A lone tyrosine is the only aromatic residue at the binding site on this target, a DUF2250 domain-containing protein from Nanoarchaeota. The rest of the site is mostly helical, with leucines set among acidic residues and lysines. A nanobody against it was edited in rounds, each building on the best design so far. Every structure was computed, and every binding outcome was inferred from those models rather than measured.

Target sequence: MKDEEIKLLAKLLSTDPDYLKIMEHLKIANVDYIKNINKYTKIDIDKIQKIILELLDLKIVEEVHLKTVKRTTARLKKQFQVRMHHTYYRLTNLGKLVYRYLRDSK

Starting nanobody, numbered sequentially along the chain: EVQLVESGGGLVQPGGSLTLSCAASGFTISSSIMAWYRQAPGKKRELVAYITDGGNADLMKSVKGRFTISRDNAKNSVYLQMNSLRAEDTAVYYCAARDSRDLRWYWGQGTLVTVSS

Here is the predicted structure of the unmutated complex.
């Protein structure tokens, strides 16, 4: 039952490949802000803003309030720069499950 | 202003049928994805069905064969035909639309469907 709901939601999001691109970036980066998502996905900033708002509404993505971070792992260090004036986003647990079905159905 | 207005909810006996309607205003649904969600008391809102602008549709497994989603772009409306209703289908049903201009999902106020003897 719950598994089938996640699959249906993944099918809905598969109607535009940019959902997968953005969700995959967030999975790899763990947390990021819109301008950096634009940099790596090459999707227009206006479209990313709209998709993020949609994913927030669907509870696939959540806002993350980060304070200045002194250290990150070396692998993620330059991708994970906390900027106090940016809003950061990450996948929720639901979002990670939806991403898995979306990726695997490709 | 984007508005979605659901209608057609009500009280119906098990095995009965209802047709839910959703009239959109403030945008044209012809290039929008349309969906129905429902929320039963004490439960999370769940996606029931969607239909793309190209007419491709899918429904949750528990309602396949009983429910049909359709769209009428000329009337700027989307429908959920619900047949063989069960008590478990009792919920507030919400129309949702993905506006092609801003790629956001918009929601209606909901219409209550009660399936009870």
């Amino acid at each position: 039952m719950k598994d089938e709901e996640i699959k249906l939601l993944a099918k809905l999001l598969s109607t535009d490949p940019d959902y997968l691109k953005i969700m995959e970036h967030l999975k790899i980066a763990n947390v990021d802000y819109i301008k950096n998502i634009n940099k790596y996905t090459k999707i227009d900033i206006d479209k990313i803003q709209k998709i993020i708002l949609e994913l927030l509404d669907l509870k696939i993505v959540e806002e993350v309030h980060l304070k200045t971070v002194k250290r990150t792992t070396a692998r993620l260090k330059k991708q994970f720069q906390v900027r106090m004036h940016h809003t950061y986003y990450r996948l929720t647990n639901l979002g990670k499950l939806v991403y898995r079905y979306l990726r695997d159905s490709k | 202003e984007v508005q979605l207005v659901e209608s057609g909810g009500g009280l119906v006996q098990p095995g009965g049928s209802l047709t839910l309607s959703c009239a959109a205003s403030g945008f044209t649904i012809s290039s929008s994805i349309m969906a129905w969600y429902r929320q039963a008391p004490g439960k999370k809102r769940e996606l029931v069905a969607y239909i793309t602008d190209g007419g491709n549709a899918d429904l949750m497994k528990s309602v396949k064969g009983r429910f049909t989603i359709s769209r009428d772009n000329a009337k700027n409306s989307v429908y959920l035909q619900m047949n063989s209703l069960r008590a478990e289908d009792t919920a507030v049903y919400y129309c949702a639309a993905r506006d092609s201009r801003d790629l956001r999902w918009y929601w209606g106020q909901g219409t209550l469907v009660t399936v009870s003897s």

Round 1 combined D102S and R104K in the binder's CDR3. Asp102 had no steady partner, and Arg104 only grazed the target's Lys50. Here the pair lowered predicted binding and was dropped. The variant could not be placed reliably on the target, and neither edit could be blamed alone.

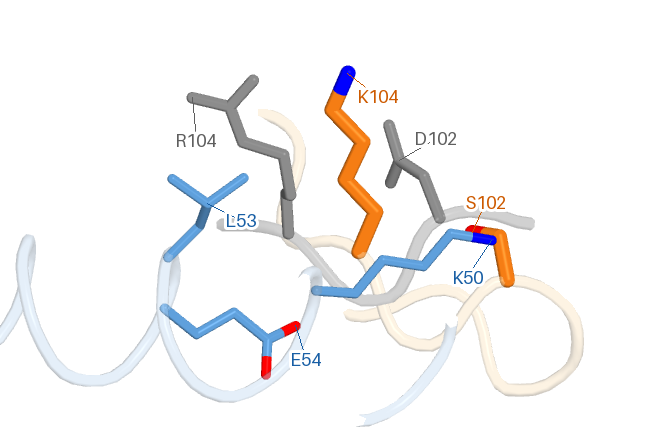
D102S and R104K, with old side chains in gray, new ones in orange, and the target's Lys50, Leu53 and Glu54 in blue. Here and below, any dashes link polar atoms that lie close in one sampled model; the text counts only contacts that most of the models share.

Round 2 made I33S in CDR1, where Ile33 rested against the target's Thr15. The variant was predicted to bind far more loosely than the start. No dependable pose emerged, suggesting that a small polar side chain could not replace this nonpolar contact.

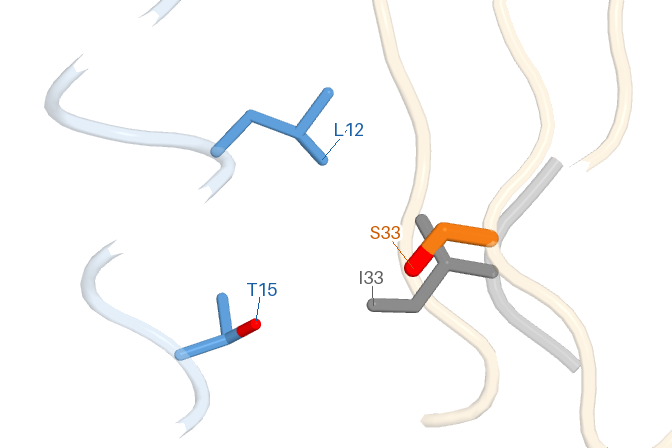
I33S beside the target's Leu12 and Thr15.

Round 3 made Y50R in CDR2, where Tyr50 lay across the target's Leu8, Lys11 and Leu12. Of the two designs, the better predicted binder was the start, by a wide margin. The variant's placement was uncertain. Arginine probably covered the leucines poorly while bringing positive charge near the lysine.

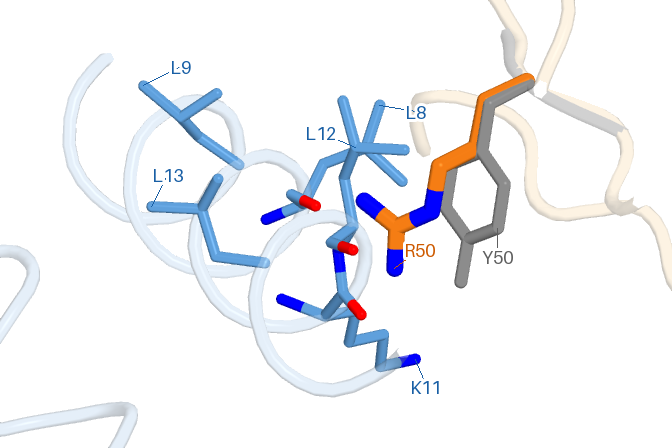
Y50R laid onto the earlier pose, near the target's Leu8, Lys11 and Leu12.

Round 4 paired S100N and R101Q at CDR3 positions lacking steady target contact. The computed verdict was an improved binder, and both edits were carried forward. Asn100 remained free, while Gln101 made a backbone hydrogen bond to the target's Lys50. Elsewhere, binder Ile33 met target Leu12, binder Met60 and Ser62 reached target Glu4, and binder Arg98 lost its salt bridge to target Asp16. Removing a positive charge near Lys50 may have helped, although neither edit was tested alone.

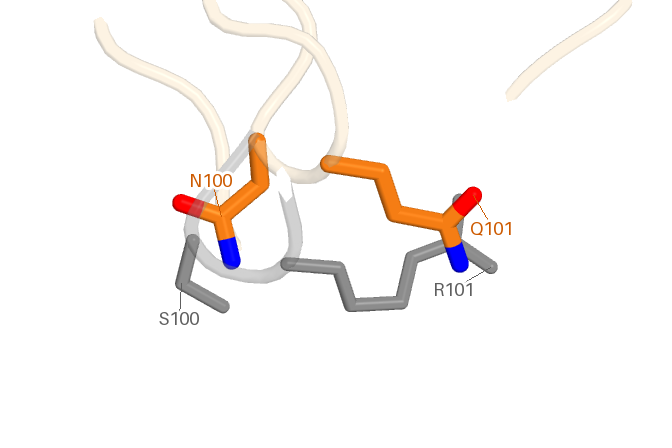
S100N and R101Q, with no target residue close enough to draw.

Round 5 made R98K in CDR3. Arg98 by now formed a hydrogen bond to the target's Tyr19 and a salt bridge to its Glu54. The predicted outcome was a loss, so arginine stayed. Lysine kept both interactions and packed against Glu54, but the binder's Trp105 lost its hydrogen bond to that glutamate. Arginine's broader charged group may have held Glu54 where both binder residues could reach it.

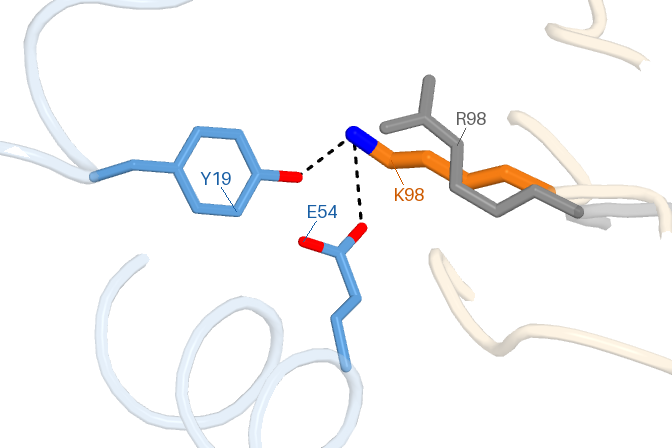
R98K with the target's Tyr19 and Glu54.

Round 6 combined Q101E and W105R in CDR3. Gln101 had its backbone bond to target Lys50, while Trp105 nestled against target Leu12, Glu54, Asp57 and Leu58, hydrogen bonding with both acidic residues. Here the edits reduced modelled binding and were discarded. Glu101 had no steady contact, and Arg105 engaged only Glu54, through packing and a salt bridge. Losing the broad indole ring was a plausible cause, though this round could not separate the edits.

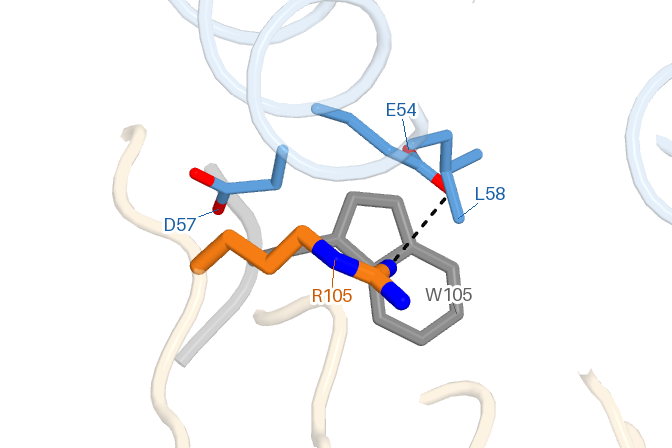
W105R near the target's Glu54, Asp57 and Leu58, with the old binder laid onto the new pose.

Round 7 made D102T, replacing a CDR3 aspartate that just brushed the target's Lys50. The variant was predicted to bind more tightly and became the best design so far. Threonine touched Lys50 just as lightly, so the contacts did not explain the gain.

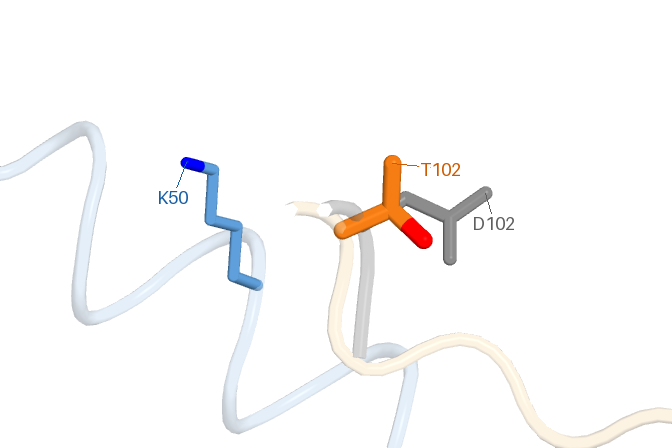
D102T beside the target's Lys50.

Round 8 joined Y50A and D58I in CDR2. Tyr50 covered target Leu8 and Leu12, while Asp58 touched Leu8 and formed a salt bridge with target Lys11. Between the variant and the best design so far, the prediction strongly favored the latter. The variant had no reliable pose. Loss of the ring, the charge pair or both could have been responsible.

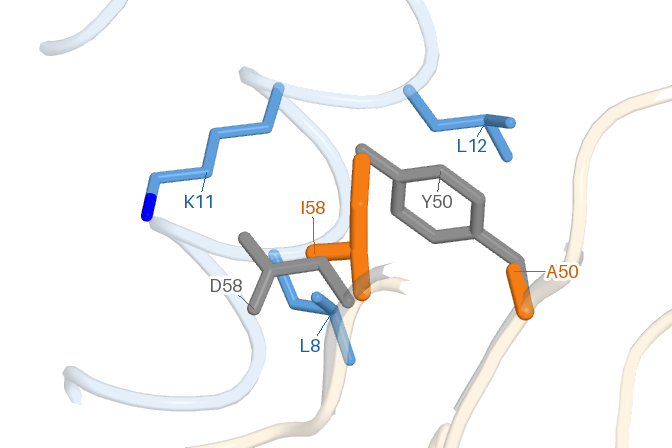
Y50A and D58I laid onto the earlier pose, with the target's Leu8, Lys11 and Leu12.

Round 9 made I33V, shortening the CDR1 side chain that leaned on the target's Leu12. The computed verdict was a roughly equivalent binder, and isoleucine stayed. Valine only skimmed Leu12. Taken with the serine variant, this suggested that nonpolar character mattered more here than full reach.

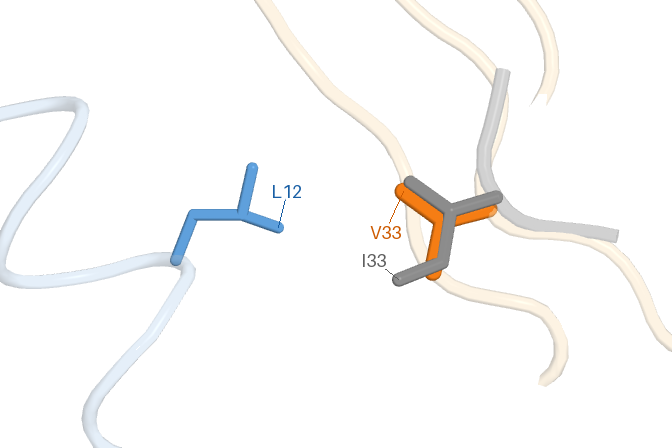
I33V beside the target's Leu12.

Round 10 made W105R alone, removing the tryptophan that spanned target Leu12, Glu54, Asp57 and Leu58. The outcome for predicted binding was a large loss. Arginine touched Glu54, formed a salt bridge with Asp57 and hydrogen bonded to the backbone of target Leu53, but left Leu12 and Leu58. The new polar contacts apparently could not repay the lost hydrophobic packing.

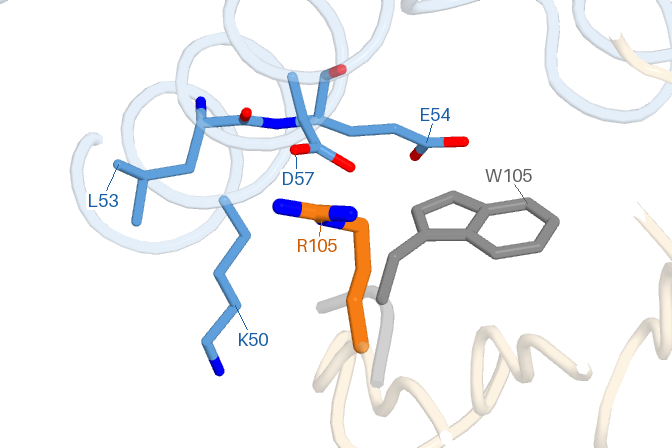
W105R near the target's Leu53, Glu54 and Asp57, with the old binder laid onto the new pose.

Round 11 made L103G in CDR3, where Leu103 sat against the target's Lys50, Ile51 and Glu54. Here the edit sharply lowered expected binding. Glycine kept only glancing contact with Lys50 and Glu54. Having no side chain, it probably left this helical surface uncovered, and it may also have loosened the loop.

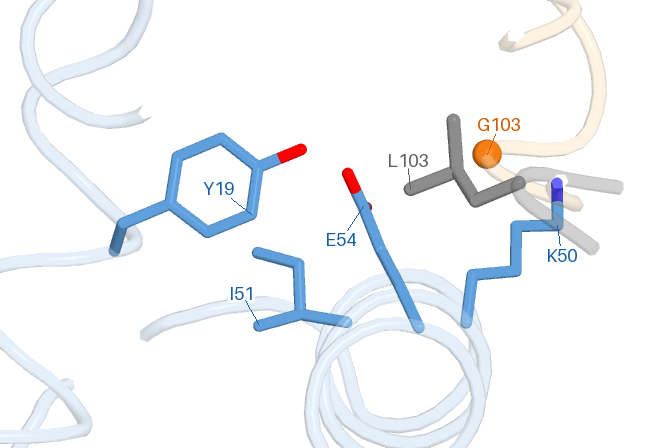
L103G with the target's Tyr19, Lys50, Ile51 and Glu54.

Round 12 made D58Q, replacing the CDR2 aspartate that touched target Leu8 and paired with target Lys11. Binding was predicted to be far looser than for the best design so far, and the variant could not be placed with confidence. Glutamine is polar but longer and uncharged, which pointed to a need for the salt bridge.

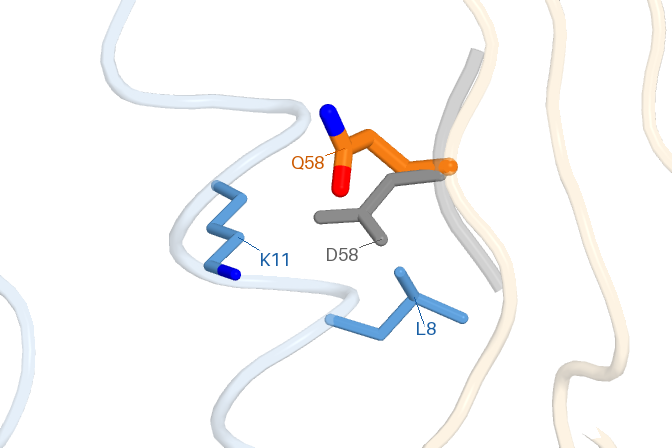
D58Q laid onto the earlier pose, beside the target's Leu8 and Lys11.

Round 13 made L103Y, at the leucine contacting target Lys50, Ile51 and Glu54. Of the two designs, the better predicted binder was the variant, which was carried forward. Tyrosine kept the same partners, while binder Arg98 gained packing against Glu54 and framework Trp107 against target Leu58. With glycine below leucine and tyrosine above it, fuller coverage of this surface seemed to help.

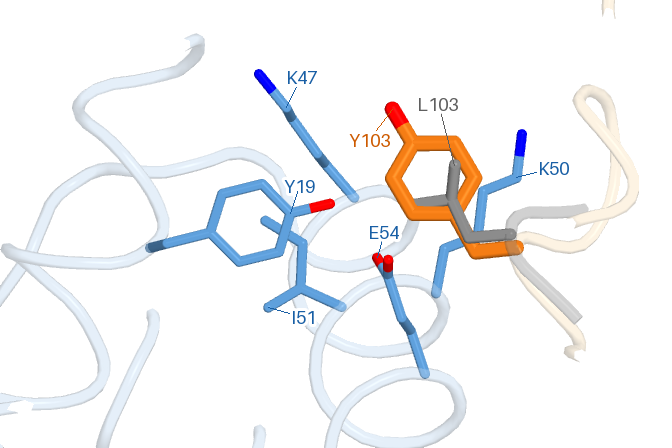
L103Y among the target's Tyr19, Lys47, Lys50, Ile51 and Glu54.

Round 14 combined Y50V and T102E. Tyr50 lay on target Leu8 and Leu12, and Thr102 scarcely reached target Lys50. The modelled outcome was a large loss, with no trustworthy pose, and neither edit was kept. Their effects were not separated, but every variant lacking Tyr50 had fared badly, consistent with a need for its ring.

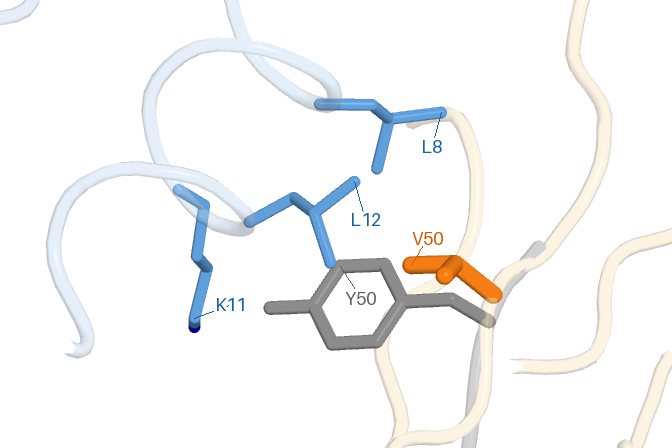
Y50V near the target's Leu8, Lys11 and Leu12.

Round 15 made I29F at a CDR1 position with no steady target contact. The computed verdict was an improved binder, and the edit was retained. Phenylalanine had no steady partner on the target either, leaving the gain unexplained by contacts.

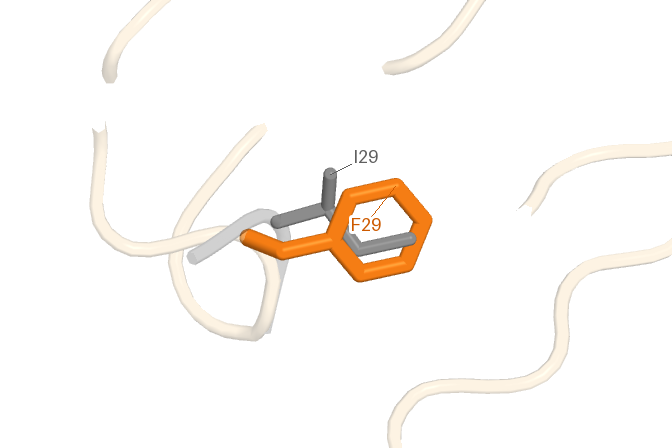
I29F, with no target residue near enough to draw.

Round 16 applied W105R to this updated design, in which Trp105 still touched target Leu12, Glu54, Asp57 and Leu58. Here the edit greatly weakened predicted binding and was rejected. Arginine lay against Glu54 and paired with Asp57 but missed both leucines, again suggesting that complementary charge was no substitute for the indole.

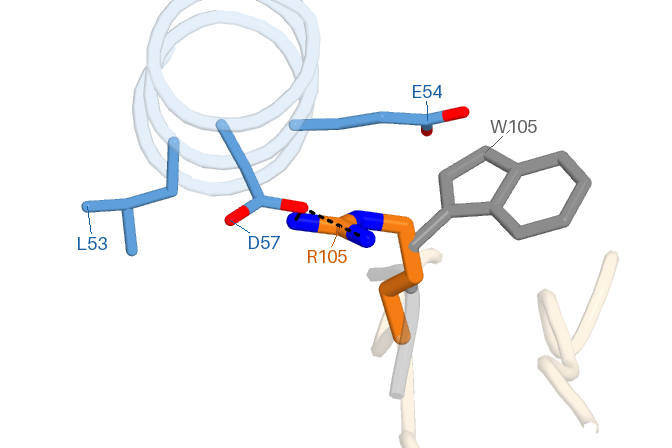
W105R beside the target's Leu53, Glu54 and Asp57, with the old binder laid onto the new pose.

The best design overall came from round 15. It carried I29F, S100N, R101Q, D102T and L103Y, had a confidently modelled interface, and was predicted to bind far better than the start.

Final sequence: EVQLVESGGGLVQPGGSLTLSCAASGFTFSSSIMAWYRQAPGKKRELVAYITDGGNADLMKSVKGRFTISRDNAKNSVYLQMNSLRAEDTAVYYCAARDNQTYRWYWGQGTLVTVSS

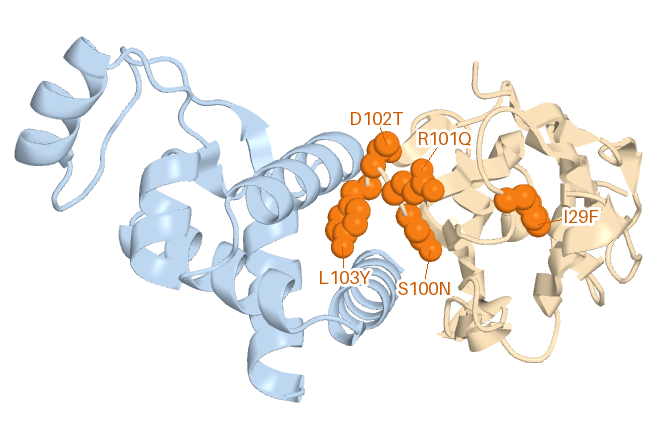
The final complex, with the target in pale blue, the binder in pale orange and side chains that differ from the start as orange spheres.

Against this target, the predictions favored a binder that covered the helical leucines and paired with the charges beside them. Aromatic side chains carried much of the interface: binder Tyr50 on target Leu8 and Leu12, binder Trp105 reaching from target Leu12 to Leu58, and binder Tyr103 along target Lys50, Ile51 and Glu54. They were supported by an aspartate at binder position 58 for target Lys11, an arginine at 98 for target Tyr19 and Glu54, and isoleucine or valine at 33. The binder's Phe29, Thr102 and the Asn100 and Gln101 pair were also favored, for less certain reasons. The changes to avoid, by these predictions, were trading an aromatic contact for arginine, stripping the side chain from 103, putting serine at 33, removing the charge at 58, and treating lysine as interchangeable with arginine at 98.